# Mutations in an antibody Fv against an S4 domain-containing protein

The target is an RNA-binding S4 domain-containing protein from Alphaproteobacteria.

Target sequence: MRRPEESPPERLRIDVWLWRARVARTRALAVGLVQSGHVRVNGQRVRAPGHGLKRGDVLTIALSAAVRVLRVAEFGERRGPAAEAQALFEELGDGDGRLA

Starting Fv, numbered sequentially along each chain: VH: EVQLVQSGAEVKKPGASVKVSCKASGYTFTDYAMHWVRQAPGQGLEWIGYIIILIDVQTYARKFQGRVTMTADTSTSTVYMELSSLRSEDTAVYYCARNSEDELSLGEYWGQGTLVTVSS VL: DVQVTQSPSSLSASVGDRVTITCRSSQSLINYNGKNALSWYLHKPGKAPQLLIYEASTRESGVPDRFSGSGSGTDFTLTISSLQPEDFATYYCQQYLDYITTFGQGTKVEIK

Structure prediction before any mutation:
Amino acid sequence: MRRPEESPPERLRIDVWLWRARVARTRALAVGLVQSGHVRVNGQRVRAPGHGLKRGDVLTIALSAAVRVLRVAEFGERRGPAAEAQALFEELGDGDGRLA
Amino acid sequence: EVQLVQSGAEVKKPGASVKVSCKASGYTFTDYAMHWVRQAPGQGLEWIGYIIILIDVQTYARKFQGRVTMTADTSTSTVYMELSSLRSEDTAVYYCARNSEDELSLGEYWGQGTLVTVSS
Amino acid sequence: DVQVTQSPSSLSASVGDRVTITCRSSQSLINYNGKNALSWYLHKPGKAPQLLIYEASTRESGVPDRFSGSGSGTDFTLTISSLQPEDFATYYCQQYLDYITTFGQGTKVEIK
């Protein structure tokens, strides 16, 4: 839990973010998605689970049935309920499309 | 409720391979990773690696790279660890362990252990 | 590579003694949440390892109050305030800062 006086972090590990945003149900799955090449950040494939995301980064996430394109809006402080998780990103396009 | 039940003890000769199974129950099998840890006689606990079951992705400790293979069968909720080119120093009790939800720690759920003895 | 080193390698103690085991990490274990990514396990031959402490100081459910963890960053301590007969075992610290985890070499607590 972050104290109110602290500045929000400039970066958050991509694996943590994917887990907090509920893209992955577990942290281990988030790590695996990154390591196996399922995630691009600003068009570039990222394989390091500790990659530091910035607000405004655009993630392309290749899941088994769909591709999601998400803009990072916030990092949050925990993996909260679905409504809290949805506040961490903006879904770009229809959620099933490719980046144009 | 969460249970990890491992296969029975094995006796192998040097140069052979062994495949240990770990059957999971009491939770959604594909939501978690499965770790493997061993303890040789007179030695400490040694992490071998893990498999992320849903997407079939593995990470192995450097010491075991090239000799270990982890697989999963989602139809039976079973993870396998195969260790090849066995040597006497591979004699150990091998454990599977399920990771926690929020960290990559091993946590509280472990299999009962499988003794693998490598002798000529 | 994050390495963790325990001290002592072994110790002899009597029932009722206070036991202290240390774990030193080659780098800080403070994670993205400001928590220490360090666990303590108890292990007896023929049994699976048992989680005692996680996040350096948080006792796992069902673990007796005599077990406590302290420390932050690189230096950590497990304390058993009054040793019981069932506490003669080998204790391990484990770091889980990232996706690769490591155990300390272990501390064997033997009956005097």

All structures and effects on binding described here come from computation, not from measurement.

## H:D31I

Binder residues carry the prefix H: (heavy chain) or L: (light chain), and target residues carry none. H:Asp31, in CDR-H1, lies against Arg25 and forms a salt bridge with it, while its backbone hydrogen-bonds to Thr26. Isoleucine here is predicted to be very helpful, and the mutant becomes the template, the best design so far and the basis for the next.

H:Ile31 keeps the backbone bond and rests against Thr26 and Leu29, while H:Val57 gains contact with Gln35. In this setting, nonpolar contact with Leu29 seems to outweigh the lost salt bridge.

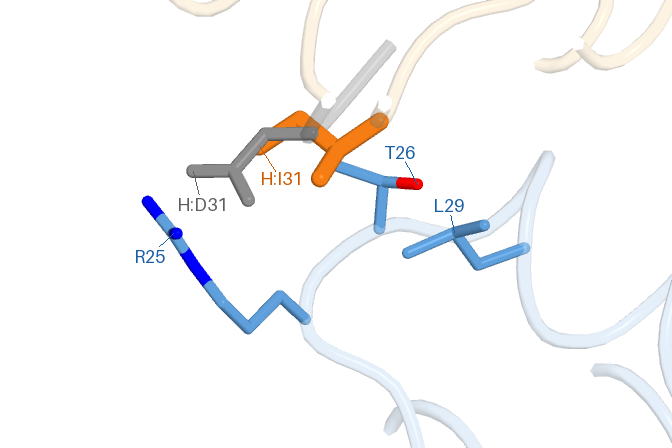
H:D31I beside Arg25, Thr26 and Leu29, with the old side chain gray, the new one orange and target residues blue. Throughout, dashed lines are the polar contacts of just the one model drawn; a bond that most other predictions lack is treated as absent in the text.

## H:V57P + L:D98F

H:Val57 in CDR-H2 touches Gln35 and Ser36, and L:Asp98 in CDR-L3 pairs with Arg13. The double mutant comes out far behind in the prediction.

No reliable bound arrangement emerges. Proline may distort the backbone, and phenylalanine cannot form a salt bridge, but their effects cannot be separated.

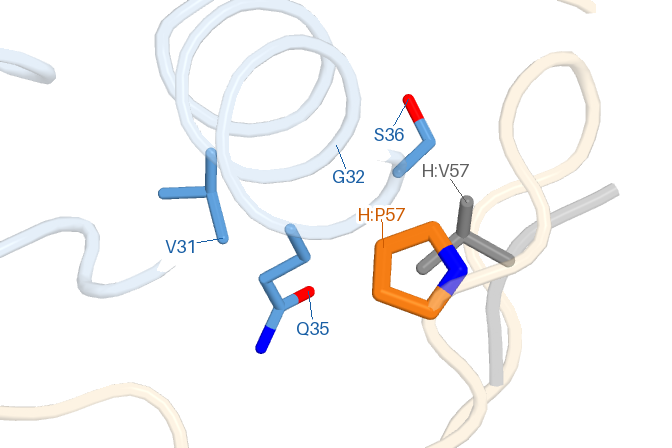
H:V57P overlaid on the template's pose, near Gln35 and Ser36.

## L:Y32D

L:Tyr32 in CDR-L1 contacts Val16 and Arg27, hydrogen-bonding to the latter. Aspartate is predicted to be very harmful.

The model cannot place this mutant with confidence. A short carboxylate probably cannot replace the ring's reach and surface, even among arginines.

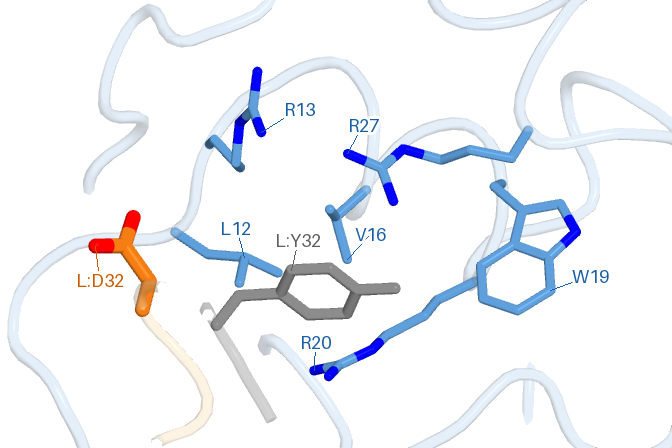
L:Y32D overlaid on the template's pose, near Arg13, Val16 and Arg27.

## H:Y50A

H:Tyr50 in CDR-H2 makes a hydrogen bond to Gln35. Trimming it to alanine leaves the mutant far behind in the prediction.

The binding geometry becomes uncertain. Alanine has no hydroxyl to offer Gln35, and losing the ring may also deprive neighboring loops of support.

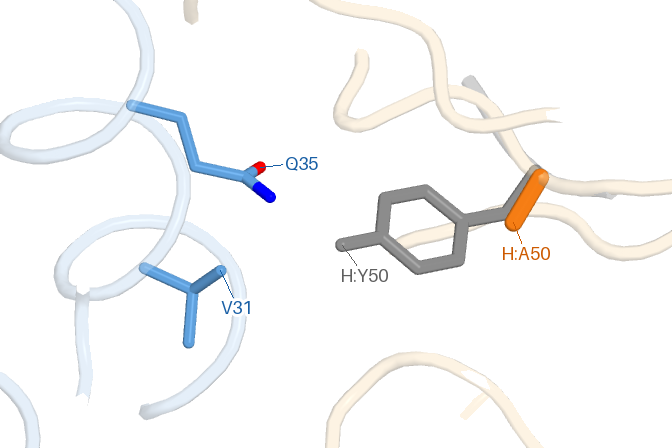
H:Y50A overlaid on the template's pose, near Val31 and Gln35.

## H:I55F

H:Ile55 in CDR-H2 sits on Gly32 and Leu33, in a target helix. With phenylalanine, the mutant comes out far ahead in the prediction and becomes the template.

The ring keeps both contacts and adds Leu29, Ser36 and His38. Glycine, having no side chain, leaves a shallow spot on a helix, and a broad ring plausibly covers both that spot and its rim.

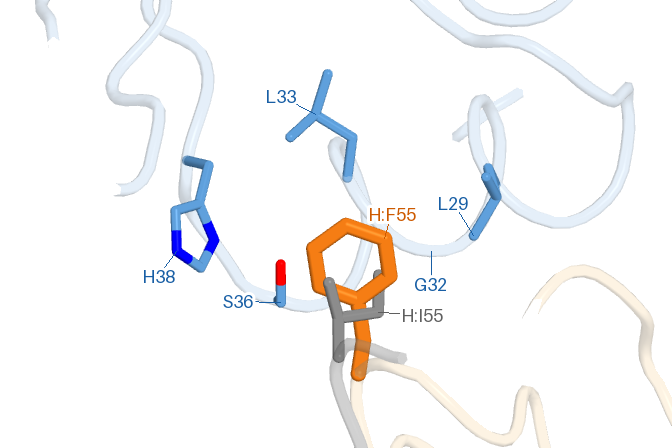
H:I55F with Leu29, Gly32, Leu33, Ser36 and His38.

## L:Y32E + L:D98E

In this template L:Tyr32 touches Leu12, Arg13 and Val16 and hydrogen-bonds to Arg27, while L:Asp98 pairs with Arg13. Glutamate at both positions is predicted to be harmful.

L:Glu98 preserves the salt bridge, but L:Glu32 retains only Leu12 and Arg13. The missing tyrosine contacts are the likelier cause, although neither mutation is tested alone.

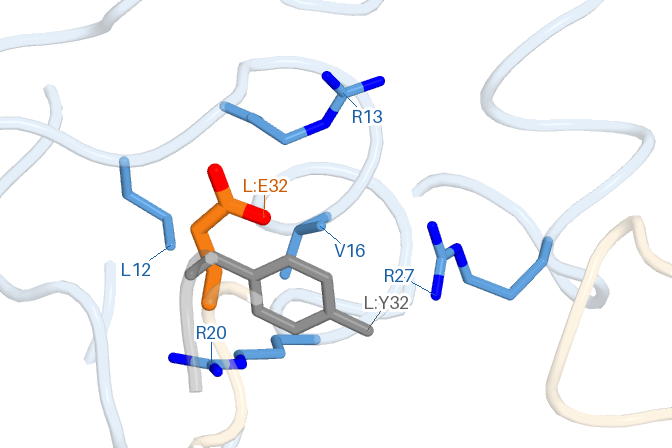
L:Y32E with Leu12, Arg13, Val16 and Arg27.

## L:N33D

L:Asn33 in CDR-L1 hydrogen-bonds to Arg20. Aspartate is predicted to be harmless but brings no gain, so the template stays.

L:Asp33 only grazes Arg20 and forms no salt bridge. The original hydrogen bond appears to contribute little.

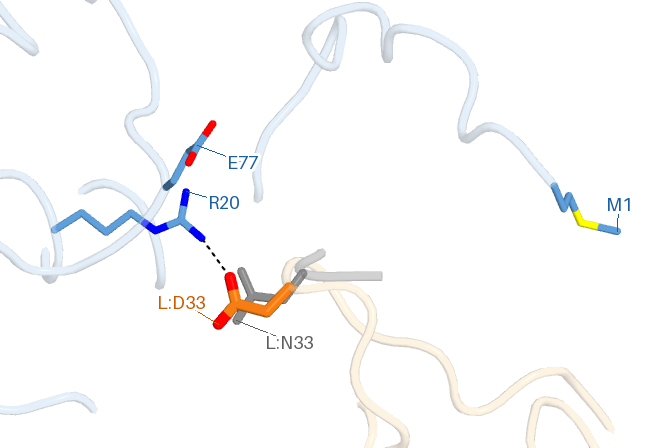
L:N33D with Met1, Arg20 and Glu77.

## H:F55S

H:Phe55 spans Leu29, Gly32, Leu33, Ser36 and His38. The serine mutant comes out behind in the prediction.

Only the Gly32 contact survives, which supports the idea that this position rewards a broad nonpolar surface.

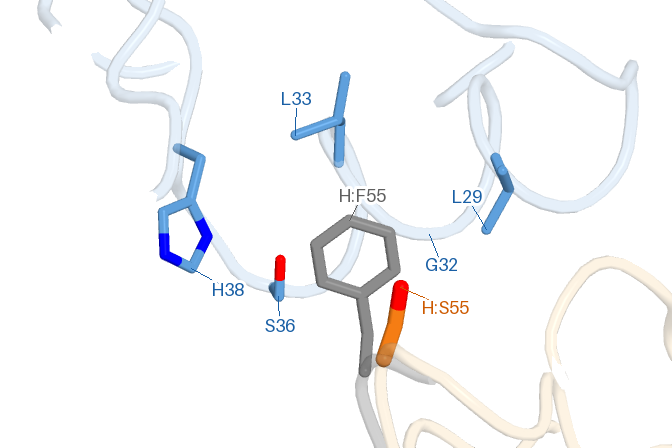
H:F55S with Leu29, Gly32, Leu33, Ser36 and His38.

## H:I52E + L:D98E

H:Ile52 in CDR-H2 nestles against Ala28, Val31 and Gly32, and L:Asp98 pairs with Arg13. Changing both to glutamate is predicted to be very harmful.

The salt bridge again persists, but H:Glu52 touches only Gly32. H:Tyr50 and H:Thr59 lose their hydrogen bonds to Gln35, and L:Tyr32 loses Leu12. A charge on the nonpolar helix face is the probable cause, though it is not isolated.

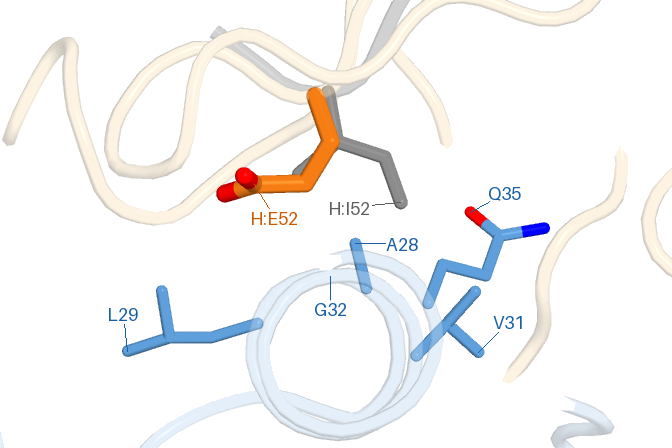
H:I52E with Ala28, Val31, Gly32 and Gln35.

## H:F55M + H:E101Y

H:Phe55 covers the patch around Gly32, whereas H:Glu101 in CDR-H3 merely brushes Arg27. The prediction puts this mutant far behind.

H:Met55 reaches only Gly32 and Leu33, and H:Tyr101 finds no lasting partner. Reduced packing and the loss of a negative charge near Arg27 may both contribute.

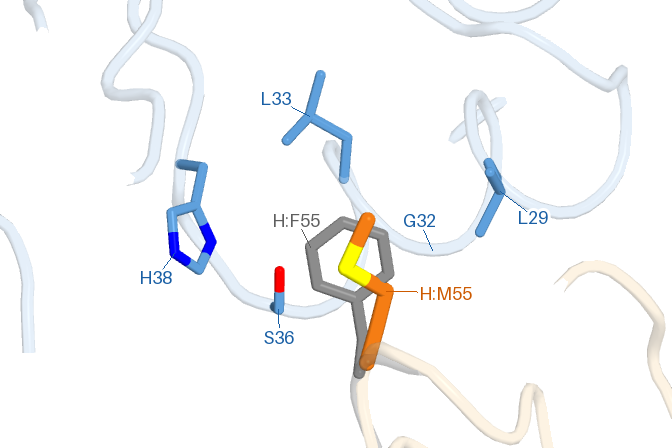
H:F55M with Leu29, Gly32, Leu33, Ser36 and His38.

## H:I31T + L:D98T

H:Ile31 contacts Thr26 and Leu29, with a backbone bond to Thr26, and L:Asp98 pairs with Arg13. Threonine at both sites is predicted to be very harmful.

The Fv shifts on the target, and each threonine makes only glancing contact. Weakening two separate attachment points at once may explain the movement.

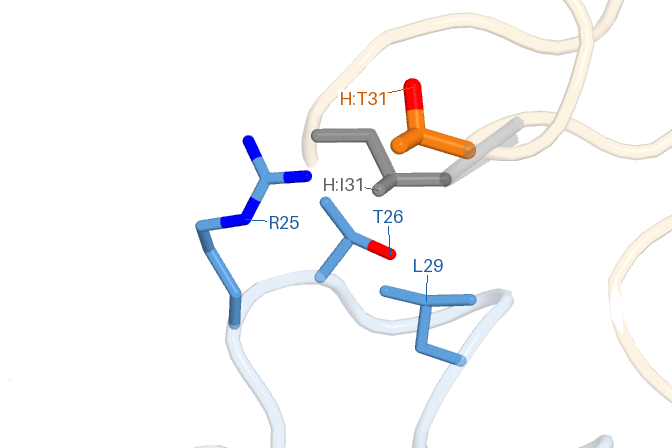
H:I31T with Arg25, Thr26 and Leu29.

## H:I31D + L:N33Y

H:Ile31 rests on Thr26 and Leu29, and L:Asn33 hydrogen-bonds to Arg20. This mutant comes out about level in the prediction and is not adopted.

H:Asp31 regains the Arg25 salt bridge, keeps the backbone bond and, unlike in the starting Fv, touches Leu29. L:Tyr33 exchanges Arg20 for contact with Val16 and a hydrogen bond to Arg27. The mutations may each be neutral here, or may offset one another.

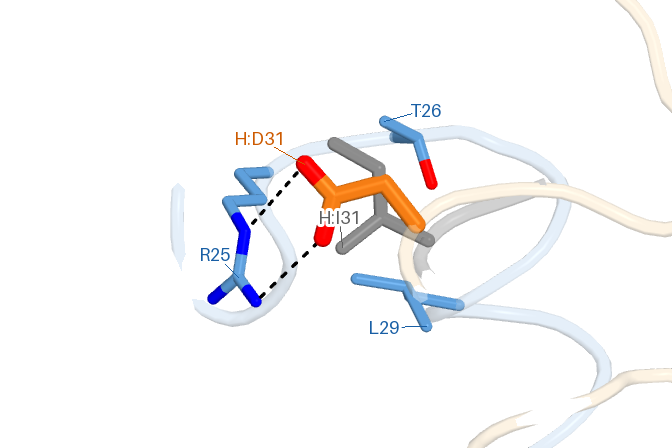
H:I31D with Arg25, Thr26 and Leu29.

## H:I31D + H:N99S

H:Ile31, against Thr26 and Leu29, now changes together with H:Asn99, a CDR-H3 residue that skims Ala28. The pair is predicted to be helpful and enters the template.

H:Asp31 again engages Arg25, Thr26 and Leu29, while H:Ser99 still only skims Ala28. Comparison with the previous mutant suggests a role for serine, but its contacts do not explain one.

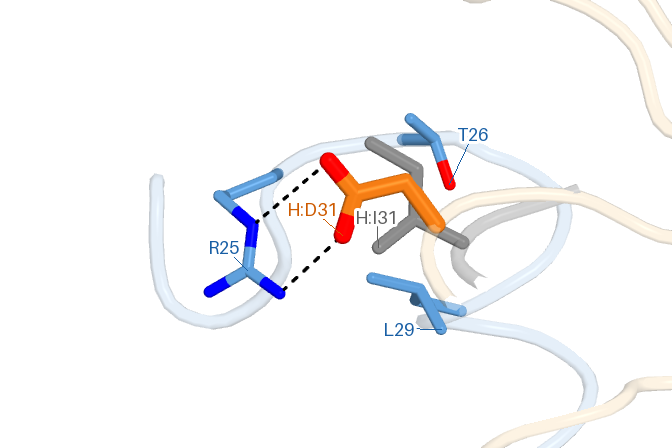
H:I31D shown against Arg25, Thr26 and Leu29.

## H:G107F + L:L97F

H:Gly107 in CDR-H3 has no persistent target contact, and L:Leu97 in CDR-L3 scarcely reaches Arg13. With phenylalanine at both, the mutant comes out ahead in the prediction and becomes the template.

Neither ring adds target contact, and L:Asn33 loses its bond to Arg20. The contacts leave the gain unexplained, although better packing within the Fv is possible.

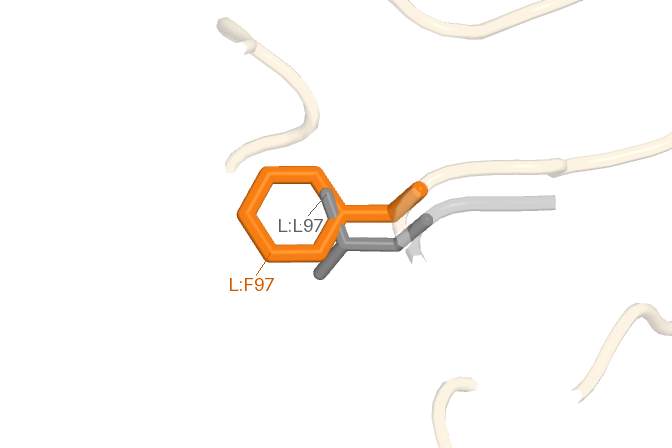
L:L97F, with no target residue close enough to be drawn.

## H:V57S + L:Y32Q

H:Val57 lies against Gln35 and Ser36, while L:Tyr32 contacts Val16 and Arg27 and hydrogen-bonds to the latter. Together these mutations are predicted to be harmful.

H:Ser57 only brushes Gly32 and Gln35. L:Gln32 turns to Leu12 and hydrogen-bonds to the Arg13 backbone, and L:Asn33 recovers its bond to Arg20. The added polar contacts apparently fail to repay the lost packing.

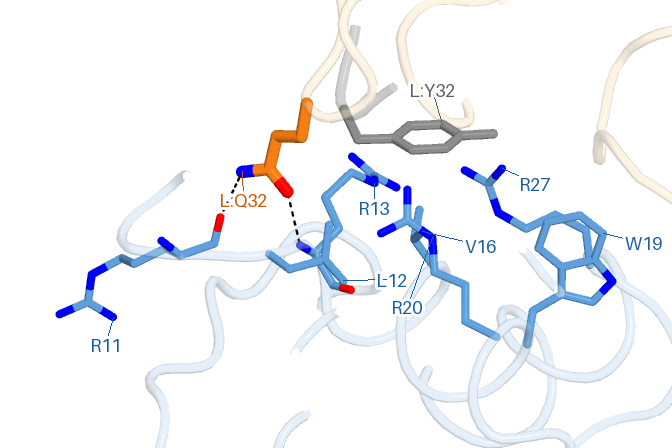
L:Y32Q with Leu12, Arg13, Val16, Arg20 and Arg27.

## H:I55F + H:N99S + H:G107F + L:L97F

The best design overall carries these four mutations, with H:Asp31 restored. It comes out far ahead of the starting Fv in the prediction, and its interface is modelled with confidence.

Final Fv: VH: EVQLVQSGAEVKKPGASVKVSCKASGYTFTDYAMHWVRQAPGQGLEWIGYIIILFDVQTYARKFQGRVTMTADTSTSTVYMELSSLRSEDTAVYYCARSSEDELSLFEYWGQGTLVTVSS VL: DVQVTQSPSSLSASVGDRVTITCRSSQSLINYNGKNALSWYLHKPGKAPQLLIYEASTRESGVPDRFSGSGSGTDFTLTISSLQPEDFATYYCQQYFDYITTFGQGTKVEIK

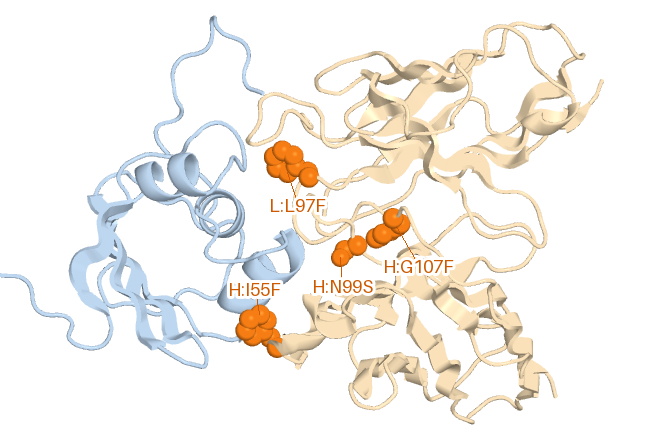
The final complex, with the target pale blue, the binder pale orange and side chains that differ from the start as orange spheres.

## What this target wants from a binder

The predictions favor nonpolar coverage of the helix face from Ala28 to Ser36, supplied by H:Ile52, H:Leu54, H:Val57, H:Leu104 and, most clearly, the aromatic H:Phe55. They also favor two tyrosines: H:Tyr50, which joins H:Thr59 in hydrogen-bonding to Gln35, and L:Tyr32, which meets Val16 and Arg27.

Around this core, acidic side chains pair with target arginines: H:Asp31 with Arg25, H:Glu103 with Arg27 and L:Asp98 with Arg13. Isoleucine also serves in place of H:Asp31, and the favored models of both reach Leu29. H:Ser99, H:Phe107 and L:Phe97 are favored only as parts of the pairs tested, and make little or no target contact.

The predictions argue against shrinking the interface aromatics or replacing packing residues with polar or acidic ones. Rich as the target is in arginine, negative charge is expected to be a poor substitute for close packing.